Shaping a nanobody against an archaeal ACT domain protein

The target was an ACT domain-containing protein from Archaea, possibly just one domain of it. The site lay mostly on beta strands and a few loops, mixing hydrophobic, polar and charged side chains. The binder was a 112-residue nanobody, numbered here sequentially along its chain rather than by an antibody scheme.

Target: MKTVTIVTEDRVGLLADVSGILGDNRINISSISAEAHGKTSVLNIVTDNPAKAKAVLKKAGYDVSDFEMVVVRLKNKAGELARFTRELAENGVDIRNAYQFPADRGEAVFGFETSNVPKAKKVVASFS

Starting nanobody: EVQLVESGGGLVQAGGSLRLSCVASGIDVSRYLMAWYRQPPGNERDWVATILRSFIIYADSVKGRFTVSRDNAKNTLYLQMNSLEPEDTATYYCWDDRNDIWGQGTLVTVSS

Computed backbone of the complex, before any changes:
């Protein structure tokens, strides 16, 4: 699963323009974040079609990259996220963004953008 | 503790070039959003450029004339300024978004 990231000059209507382009191209948005950092805006988009999203946004003139997301299924219990994220940190894996997805009762599903996807996947595989 | 030290400013004739440096300590310039701003005499700071990972974006007023680069081994940002105009006269600052820290600035004066 991938996220699509835009870094651009912050302006009024940026999110409306970006979401409009995706909607016009029938691309569903599962999650979106928009952050302002001084005069810079960083948008992170989770979508059902990241390749098409990247293509249409590049065509519209945006500087766009995609990033692989590491997905983990946790028990929906207090402390499980903290235990997992601590293990990532102990393995030197930095978390850039975190997303929660719909899940069955008793589960919590998270996606992470990380500094080291292969190592993060190993931590997921060994997590009990 | 995070510190940013800009250098490379000076007096230059219109059409000339300068390269500014921003040496960082206490933060890894390759991991976090960094930016160049400038403050013309008697005016507010204006955004010049931003670097975040592989993204580099520029203000319209400098696009095509200024180039940001990074030397990760030296933990240093650069601003290459070409085709300088008198309107580029300002004190130039680098900015660390994560800690909201500014350098002391380096003065660039462009004479006509």
């Amino acid at each position: 699963m991938k996220t699509v990231t835009i870094v651009t000059e912050d302006r009024v209507g940026l999110l409306a323009d970006v979401s409009g382009i995706l909607g016009d191209n029938r691309i569903n948005i599962s999650s979106i974040s928009a952050e302002a950092h001084g005069k810079t805006s960083v948008l992170n988009i989770v979508t059902d079609n990241p390749a098409k999203a990247k293509a249409v946004l590049k065509k519209a003139g945006y500087d766009v990259s995609d990033f692989e997301m590491v997905v983990v299924r946790l028990k929906n219990k207090a402390g499980e996220l903290a235990r997992f994220t601590r293990e990532l940190a102990e393995n030197g894996v930095d978390i850039r963004n975190a997303y929660q997805f719909p899940a069955d009762r008793g589960e919590a599903v998270f996606g992470f953008e990380t500094s080291n996807v292969p190592k993060a996947k190993k931590v997921v595989a060994s997590f009990s | 503790e995070v510190q940013l030290v800009e250098s490379g400013g000076g007096l230059v004739q219109a059409g000339g070039s300068l390269r500014l440096s921003c040496v960082a300590s206490g933060i890894d310039v390759s991991r976090y959003l960094m930016a160049w701003y400038r403050q013309p005499p008697g005016n507010e700071r204006d955004w010049v450029a931003t670097i975040l990972r592989s993204f580099i974006i520029y203000a319209d007023s400098v696009k095509g004339r200024f180039t940001v680069s990074r030397d990760n081994a030296k933990n240093t940002l650069y601003l290459q300024m070409n085709s300088l105009e008198p309107e580029d006269t300002a004190t130039y600052y680098c900015w660390d978004d994560r800690n909201d820290i500014w350098g002391q600035g380096t003065l660039v004066t462009v004479s006509s």

All structures and binding changes described here were computed, not measured in the lab. Each step made replacements in the nanobody and compared the result with the reference, meaning the best design up to that point.

The first step was Trp95→Leu in CDR3, where the tryptophan rested against the target's His37 and Gly38. The variant was predicted to bind less strongly than the reference. Leucine kept no steady contact, and the binder's Asp97 lost its hydrogen bond to the target's His37. The broad indole probably spanned a gap that leucine could not.

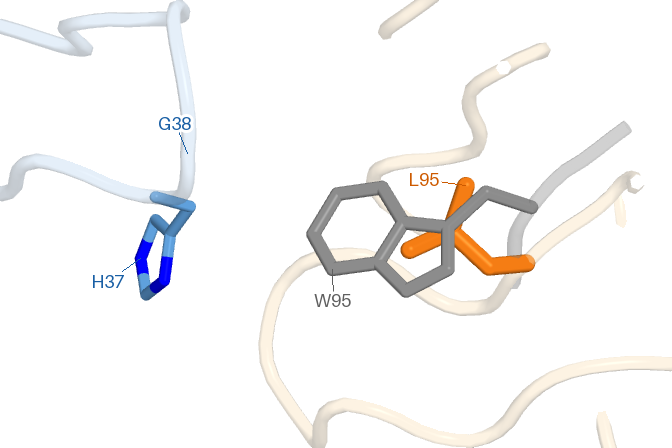
Trp95→Leu beside the target's His37 and Gly38, with the old side chain gray, the new one orange and target residues blue. Dashes in these pictures mark polar contacts in a single prediction; only those that persist from model to model count as bonds in the text.

Ser54→Thr/Ile57→Ser changed CDR2, where Ser54 grazed the target's Ser65 and Ile57 lay on its Val7 and Thr8. The predicted verdict was a large impairment. No reliable binding pose emerged. Losing isoleucine's hydrophobic surface was a plausible cause, though the two replacements could not be separated.

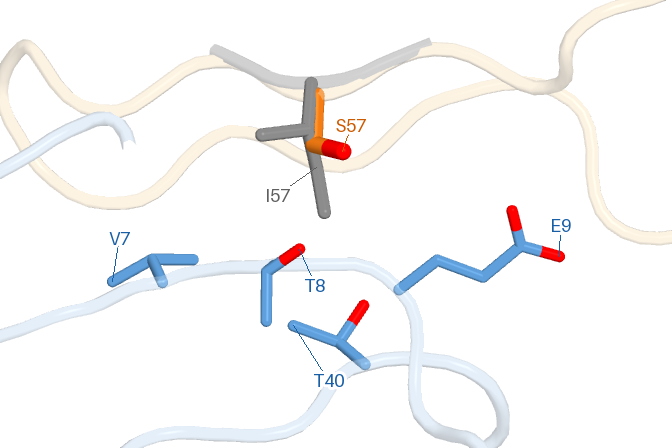
Ile57→Ser, overlaid on the earlier pose, with the target's Val7, Thr8, Glu9 and Thr40.

Thr50→Ser altered a CDR2 residue that both packed against and hydrogen-bonded to the target's Thr40. The variant's affinity was estimated to be far lower than the reference's, and its placement was uncertain. Serine retains the hydroxyl, so threonine's methyl group probably mattered, either for packing or for holding that hydroxyl in position.

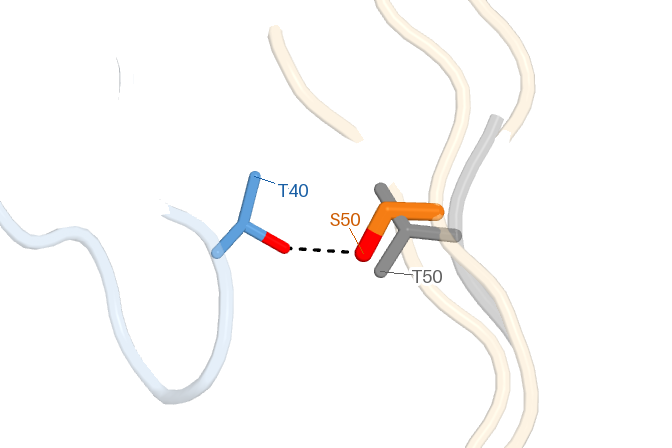
Thr50→Ser next to the target's Thr40.

Leu33→His replaced a CDR1 side chain lying against the target's His37 and Thr40. With this change, recognition of the target was expected to deteriorate sharply. The nanobody found no convincing position, perhaps because a flat, polar ring fitted poorly where an aliphatic group had been.

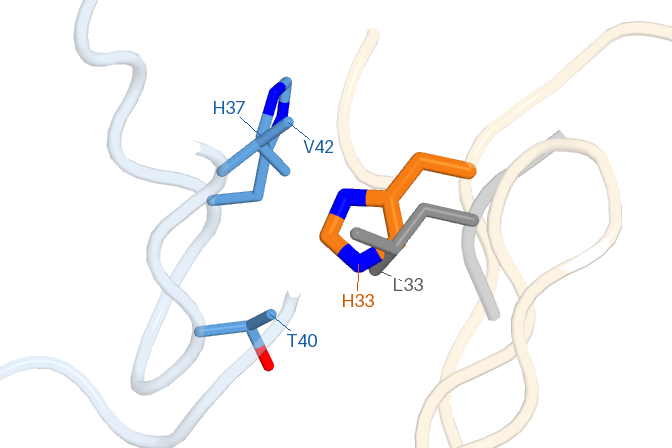
Leu33→His near the target's His37, Thr40 and Val42.

Thr50→Tyr returned to the binder's contact with the target's Thr40. The computed outcome was a large loss, with no dependable model of the complex. Tyrosine was probably too bulky. Together with the serine result, this suggested a space closely matched to threonine.

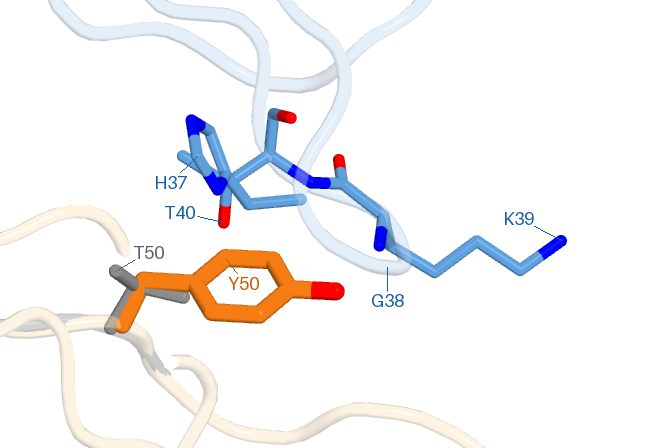
Thr50→Tyr, overlaid on the earlier pose, with the target's His37, Gly38, Lys39 and Thr40.

Leu33→Ala shortened the side chain that met the target's His37 and Thr40. Carrying it, the nanobody was predicted to be a much weaker binder than the reference, and its pose was unresolved. Since histidine had also fared badly, the position seemed to need both leucine's bulk and its nonpolar character.

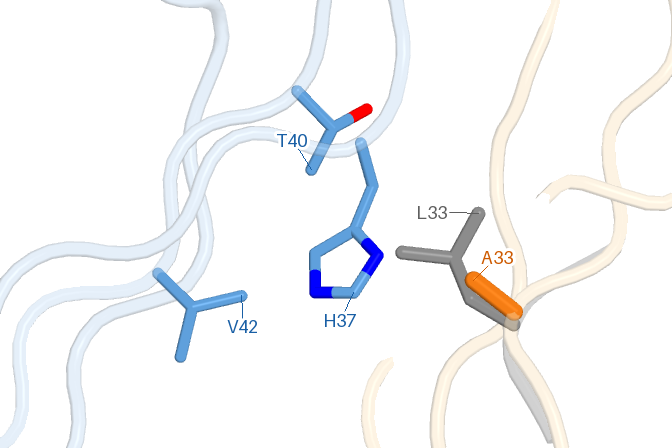
Leu33→Ala near the target's His37, Thr40 and Val42.

Thr50→Asn/Asp97→His changed the binder's hydrogen-bond partners for the target's Thr40 and His37, respectively. The variant was predicted to bind far less strongly than the reference. No trustworthy pose remained to inspect. Position 50 had already proved sensitive, so the loss said little about Asp97 itself. The starting design remained the reference.

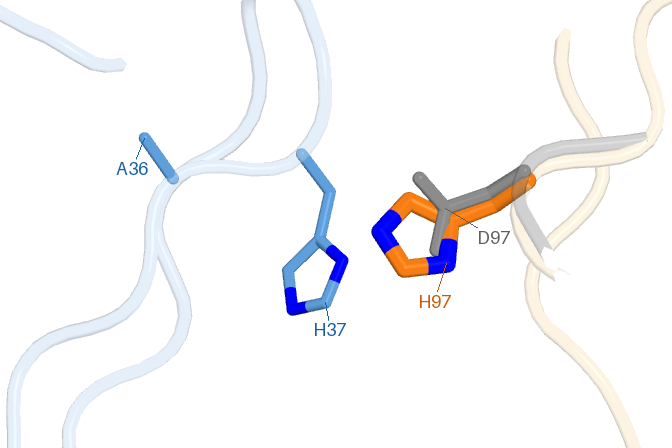
Asp97→His, overlaid on the earlier pose, with the target's Ala36 and His37.

Leu52→Asp/Phe55→Ile came next, in CDR2. Leu52 touched the target's Val42, while Phe55 spread over its Thr5, Val7, Asp63, Val64, Ser65 and Phe67. The prediction was an improvement, and the variant became the reference. Asp52 formed a salt bridge with the target's Arg96, and Ile55 covered much the same patch as phenylalanine had. The binder's Tyr32 gained a hydrogen bond to the target's Asp94, while its Arg31 lost a salt bridge there. The new carboxylate may have eased the close approach of two positive charges, the binder's Arg53 and the target's Arg96, but this step could not divide the credit between the replacements.

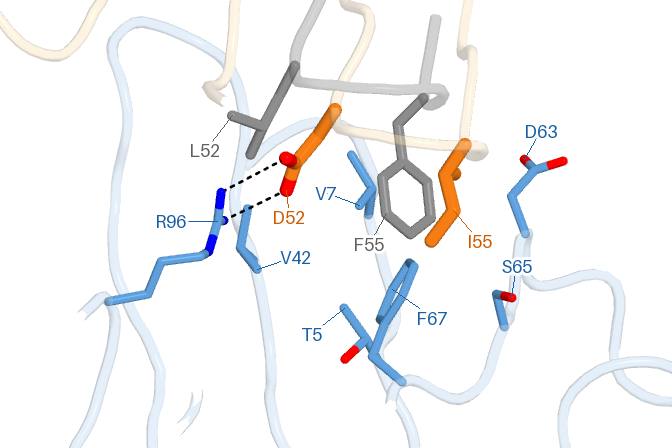
Leu52→Asp/Phe55→Ile with the target's Thr5, Val7, Val42, Asp63, Ser65, Phe67 and Arg96.

Arg53→Gln changed that CDR2 arginine, which lay against the target's Phe67 and Arg96. Affinity was estimated to be far below the reference's. Glutamine kept both contacts and added a hydrogen bond to the target's Glu113, so the local contacts did not explain the drop. Elsewhere, the binder's Ile55 left the target's Phe67, and its Arg31 took over from Arg98 in pairing with the target's Asp94, hinting at a shifted fit.

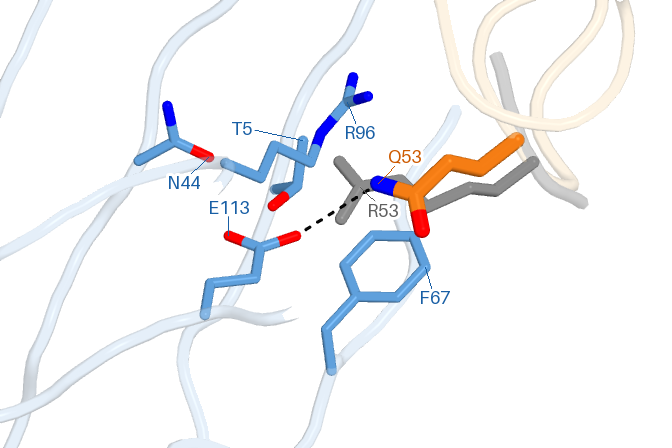
Arg53→Gln among the target's Thr5, Asn44, Phe67, Arg96 and Glu113.

In Ile57→Ala/Asp97→Tyr, the isoleucine had covered the target's Val7, Thr8 and now Asp63, and the aspartate had hydrogen-bonded to its His37. Recognition was expected to worsen greatly, and no credible pose was found. Lost packing, a lost hydrogen bond or crowding by tyrosine could each have contributed.

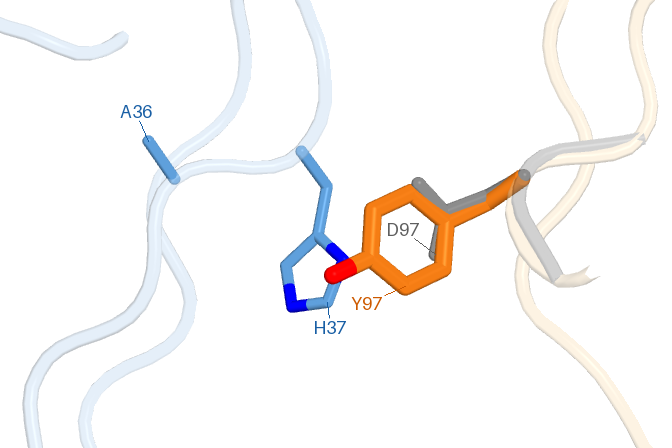
Asp97→Tyr, overlaid on the earlier pose, with the target's Ala36 and His37.

Asp52→Ala took away the side chain paired with the target's Arg96. The modelled result for target engagement was a large loss. Alanine touched the target's Val7 instead, while the binder's Arg53 came off the target's Arg96 and its Tyr32 lost the hydrogen bond to the target's Asp94. This single replacement suggested that the salt bridge also steadied the contacts around it.

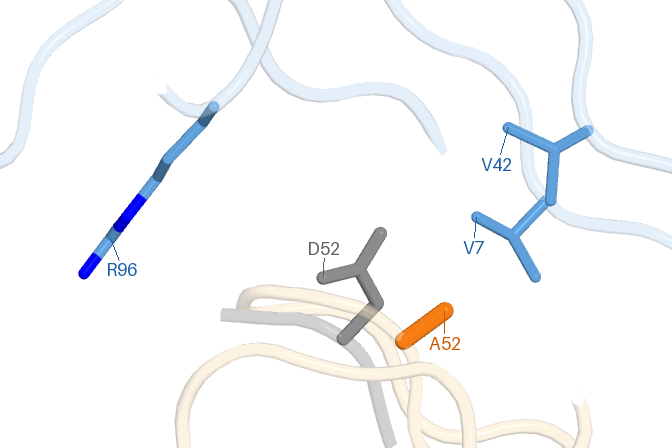
Asp52→Ala with the target's Val7, Val42 and Arg96.

Thr50→Tyr/Asp52→Asn altered both the contact with the target's Thr40 and the charge facing its Arg96. The nanobody carrying this pair was predicted to be far weaker than the reference, with no settled position. Asparagine cannot form a salt bridge, but Tyr50 alone had been very damaging earlier, so the missing charge could not be singled out.

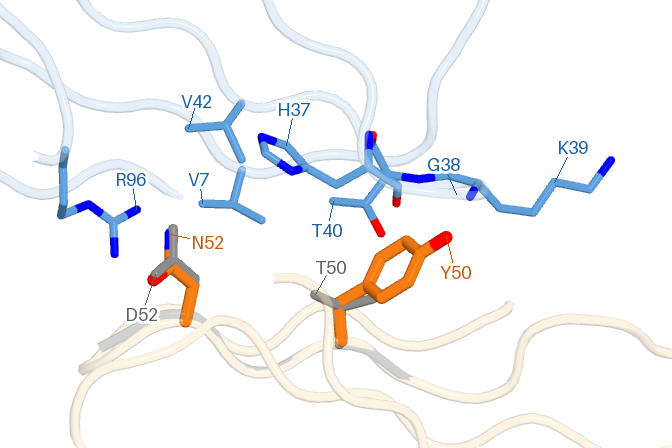
Thr50→Tyr/Asp52→Asn, overlaid on the earlier pose, with target residues including His37, Thr40, Val42 and Arg96.

Ile57→Thr put a smaller, polar branched residue where isoleucine met the target's Val7, Thr8 and Asp63. Predicted binding was much weaker than the reference's, and the pose was again uncertain. Branching alone seemed insufficient. A need for hydrophobic bulk here also fitted the earlier paired steps with serine and alanine.

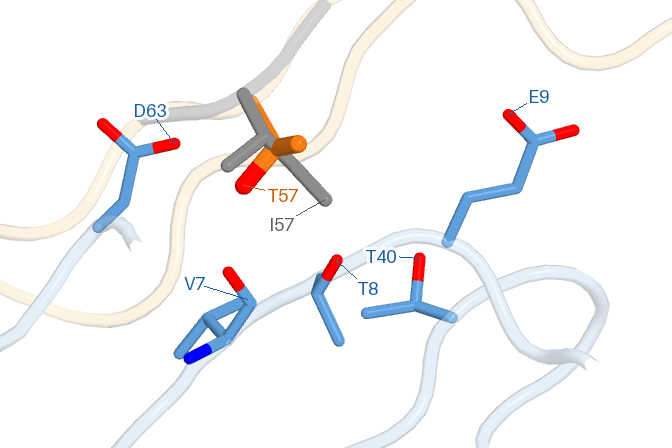
Ile57→Thr, overlaid on the earlier pose, with the target's Val7, Thr8, Glu9, Thr40 and Asp63.

Arg31→Tyr changed a CDR1 residue that touched the target's Ser115 and made a backbone hydrogen bond with its Arg96. This was a predicted improvement, and the variant became the reference, keeping Asp52 and Ile55. Tyrosine packed against the target's Arg96, Thr114 and Ser115 and hydrogen-bonded to the backbone of the latter two. Its rigid ring and hydroxyl probably suited this surface better than a flexible, positive side chain near another arginine.

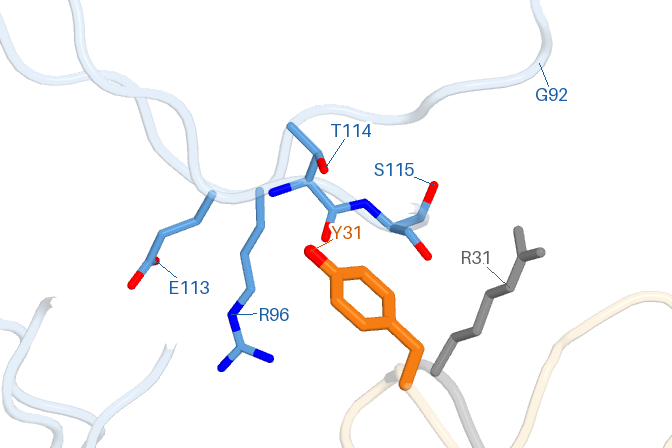
Arg31→Tyr with the target's Gly92, Arg96, Glu113, Thr114 and Ser115.

Ile55→Phe/Arg98→Gly restored the original residue over the target's patch around Val7 and Phe67, and removed a CDR3 arginine that formed a salt bridge with the target's Asp94. Estimated affinity was lower than the reference's. Phenylalanine touched the same residues as isoleucine, but glycine made no lasting contact, and the binder's Ile57 lost touch with the target's Asp63. The missing salt bridge was a plausible cause, although neither replacement was tested alone.

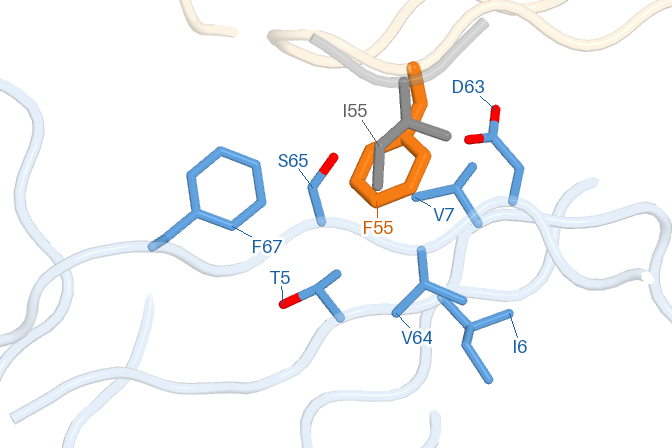
Ile55→Phe over the target's Thr5, Ile6, Val7, Asp63, Val64, Ser65 and Phe67.

Arg53→Leu placed a hydrophobic residue where arginine met the target's Phe67 and Arg96. Recognition was expected to fall steeply, and no reliable complex emerged. Both glutamine and leucine had removed an apparent charge repulsion and fared much worse. Arginine's length or its flat guanidinium group may have been worth more than the repulsion cost.

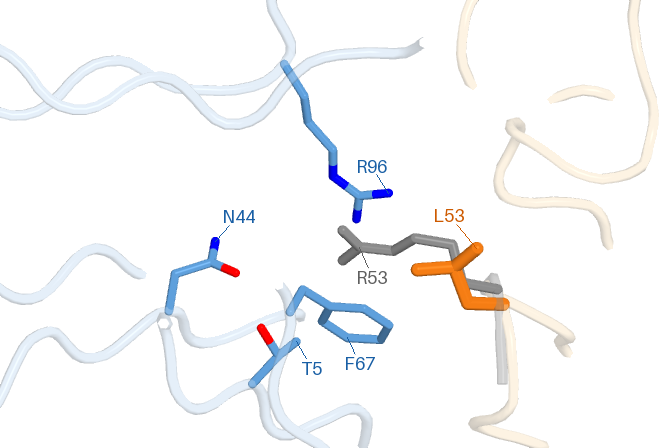
Arg53→Leu, overlaid on the earlier pose, with the target's Thr5, Asn44, Phe67 and Arg96.

Tyr32→Phe removed the hydroxyl from a CDR1 residue hydrogen-bonded to the target's Asp94. The computed outcome was essentially no change, and the reference stood. Phenylalanine still packed against that aspartate, although the binder's Tyr31 lost its hydrogen bond to the target's Ser115 backbone. The ring appeared to be enough at position 32.

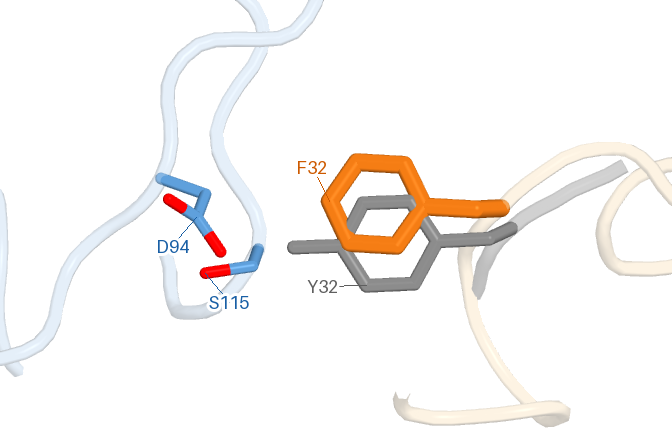
Tyr32→Phe beside the target's Asp94 and Ser115.

The best design overall carried Arg31→Tyr/Leu52→Asp/Phe55→Ile. It was predicted to bind far better than the starting nanobody, with a confidently modelled interface.

Final nanobody: EVQLVESGGGLVQAGGSLRLSCVASGIDVSYYLMAWYRQPPGNERDWVATIDRSIIIYADSVKGRFTVSRDNAKNTLYLQMNSLEPEDTATYYCWDDRNDIWGQGTLVTVSS

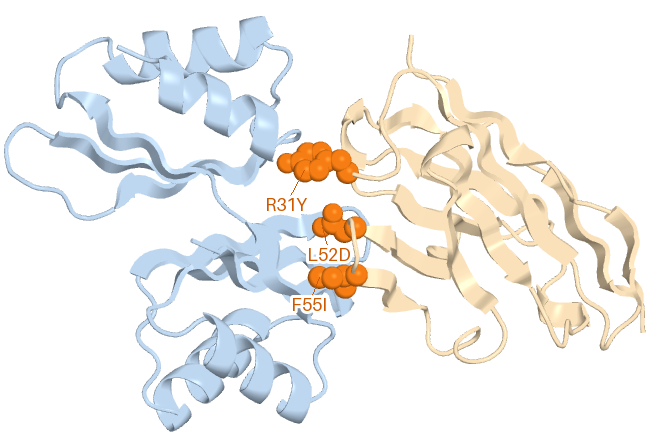
The final complex, with the target pale blue, the binder pale orange and the side chains that differ from the start as orange spheres.

Against this target, the predictions favored an aspartate at binder position 52 and a tyrosine at 31, both meeting the target's Arg96, with arginine kept at 53 despite its like charge. They favored close packing around the target's His37 and Thr40 from the binder's Leu33, Thr50 and Trp95, and hydrophobic cover around the target's Val7 from Ile57 and position 55, where isoleucine was retained but never compared with phenylalanine in isolation. Either tyrosine or phenylalanine served at 32. The binder's Asp97 and Arg98 seemed worth keeping, though they were only changed in pairs, and its framework residues Tyr37 and Trp47, lying against the target's Lys39, went untested. The changes to avoid, by these predictions, were smaller or more polar side chains at 33 and 57, resizing Thr50, shrinking Trp95, and neutralizing Asp52 or Arg53.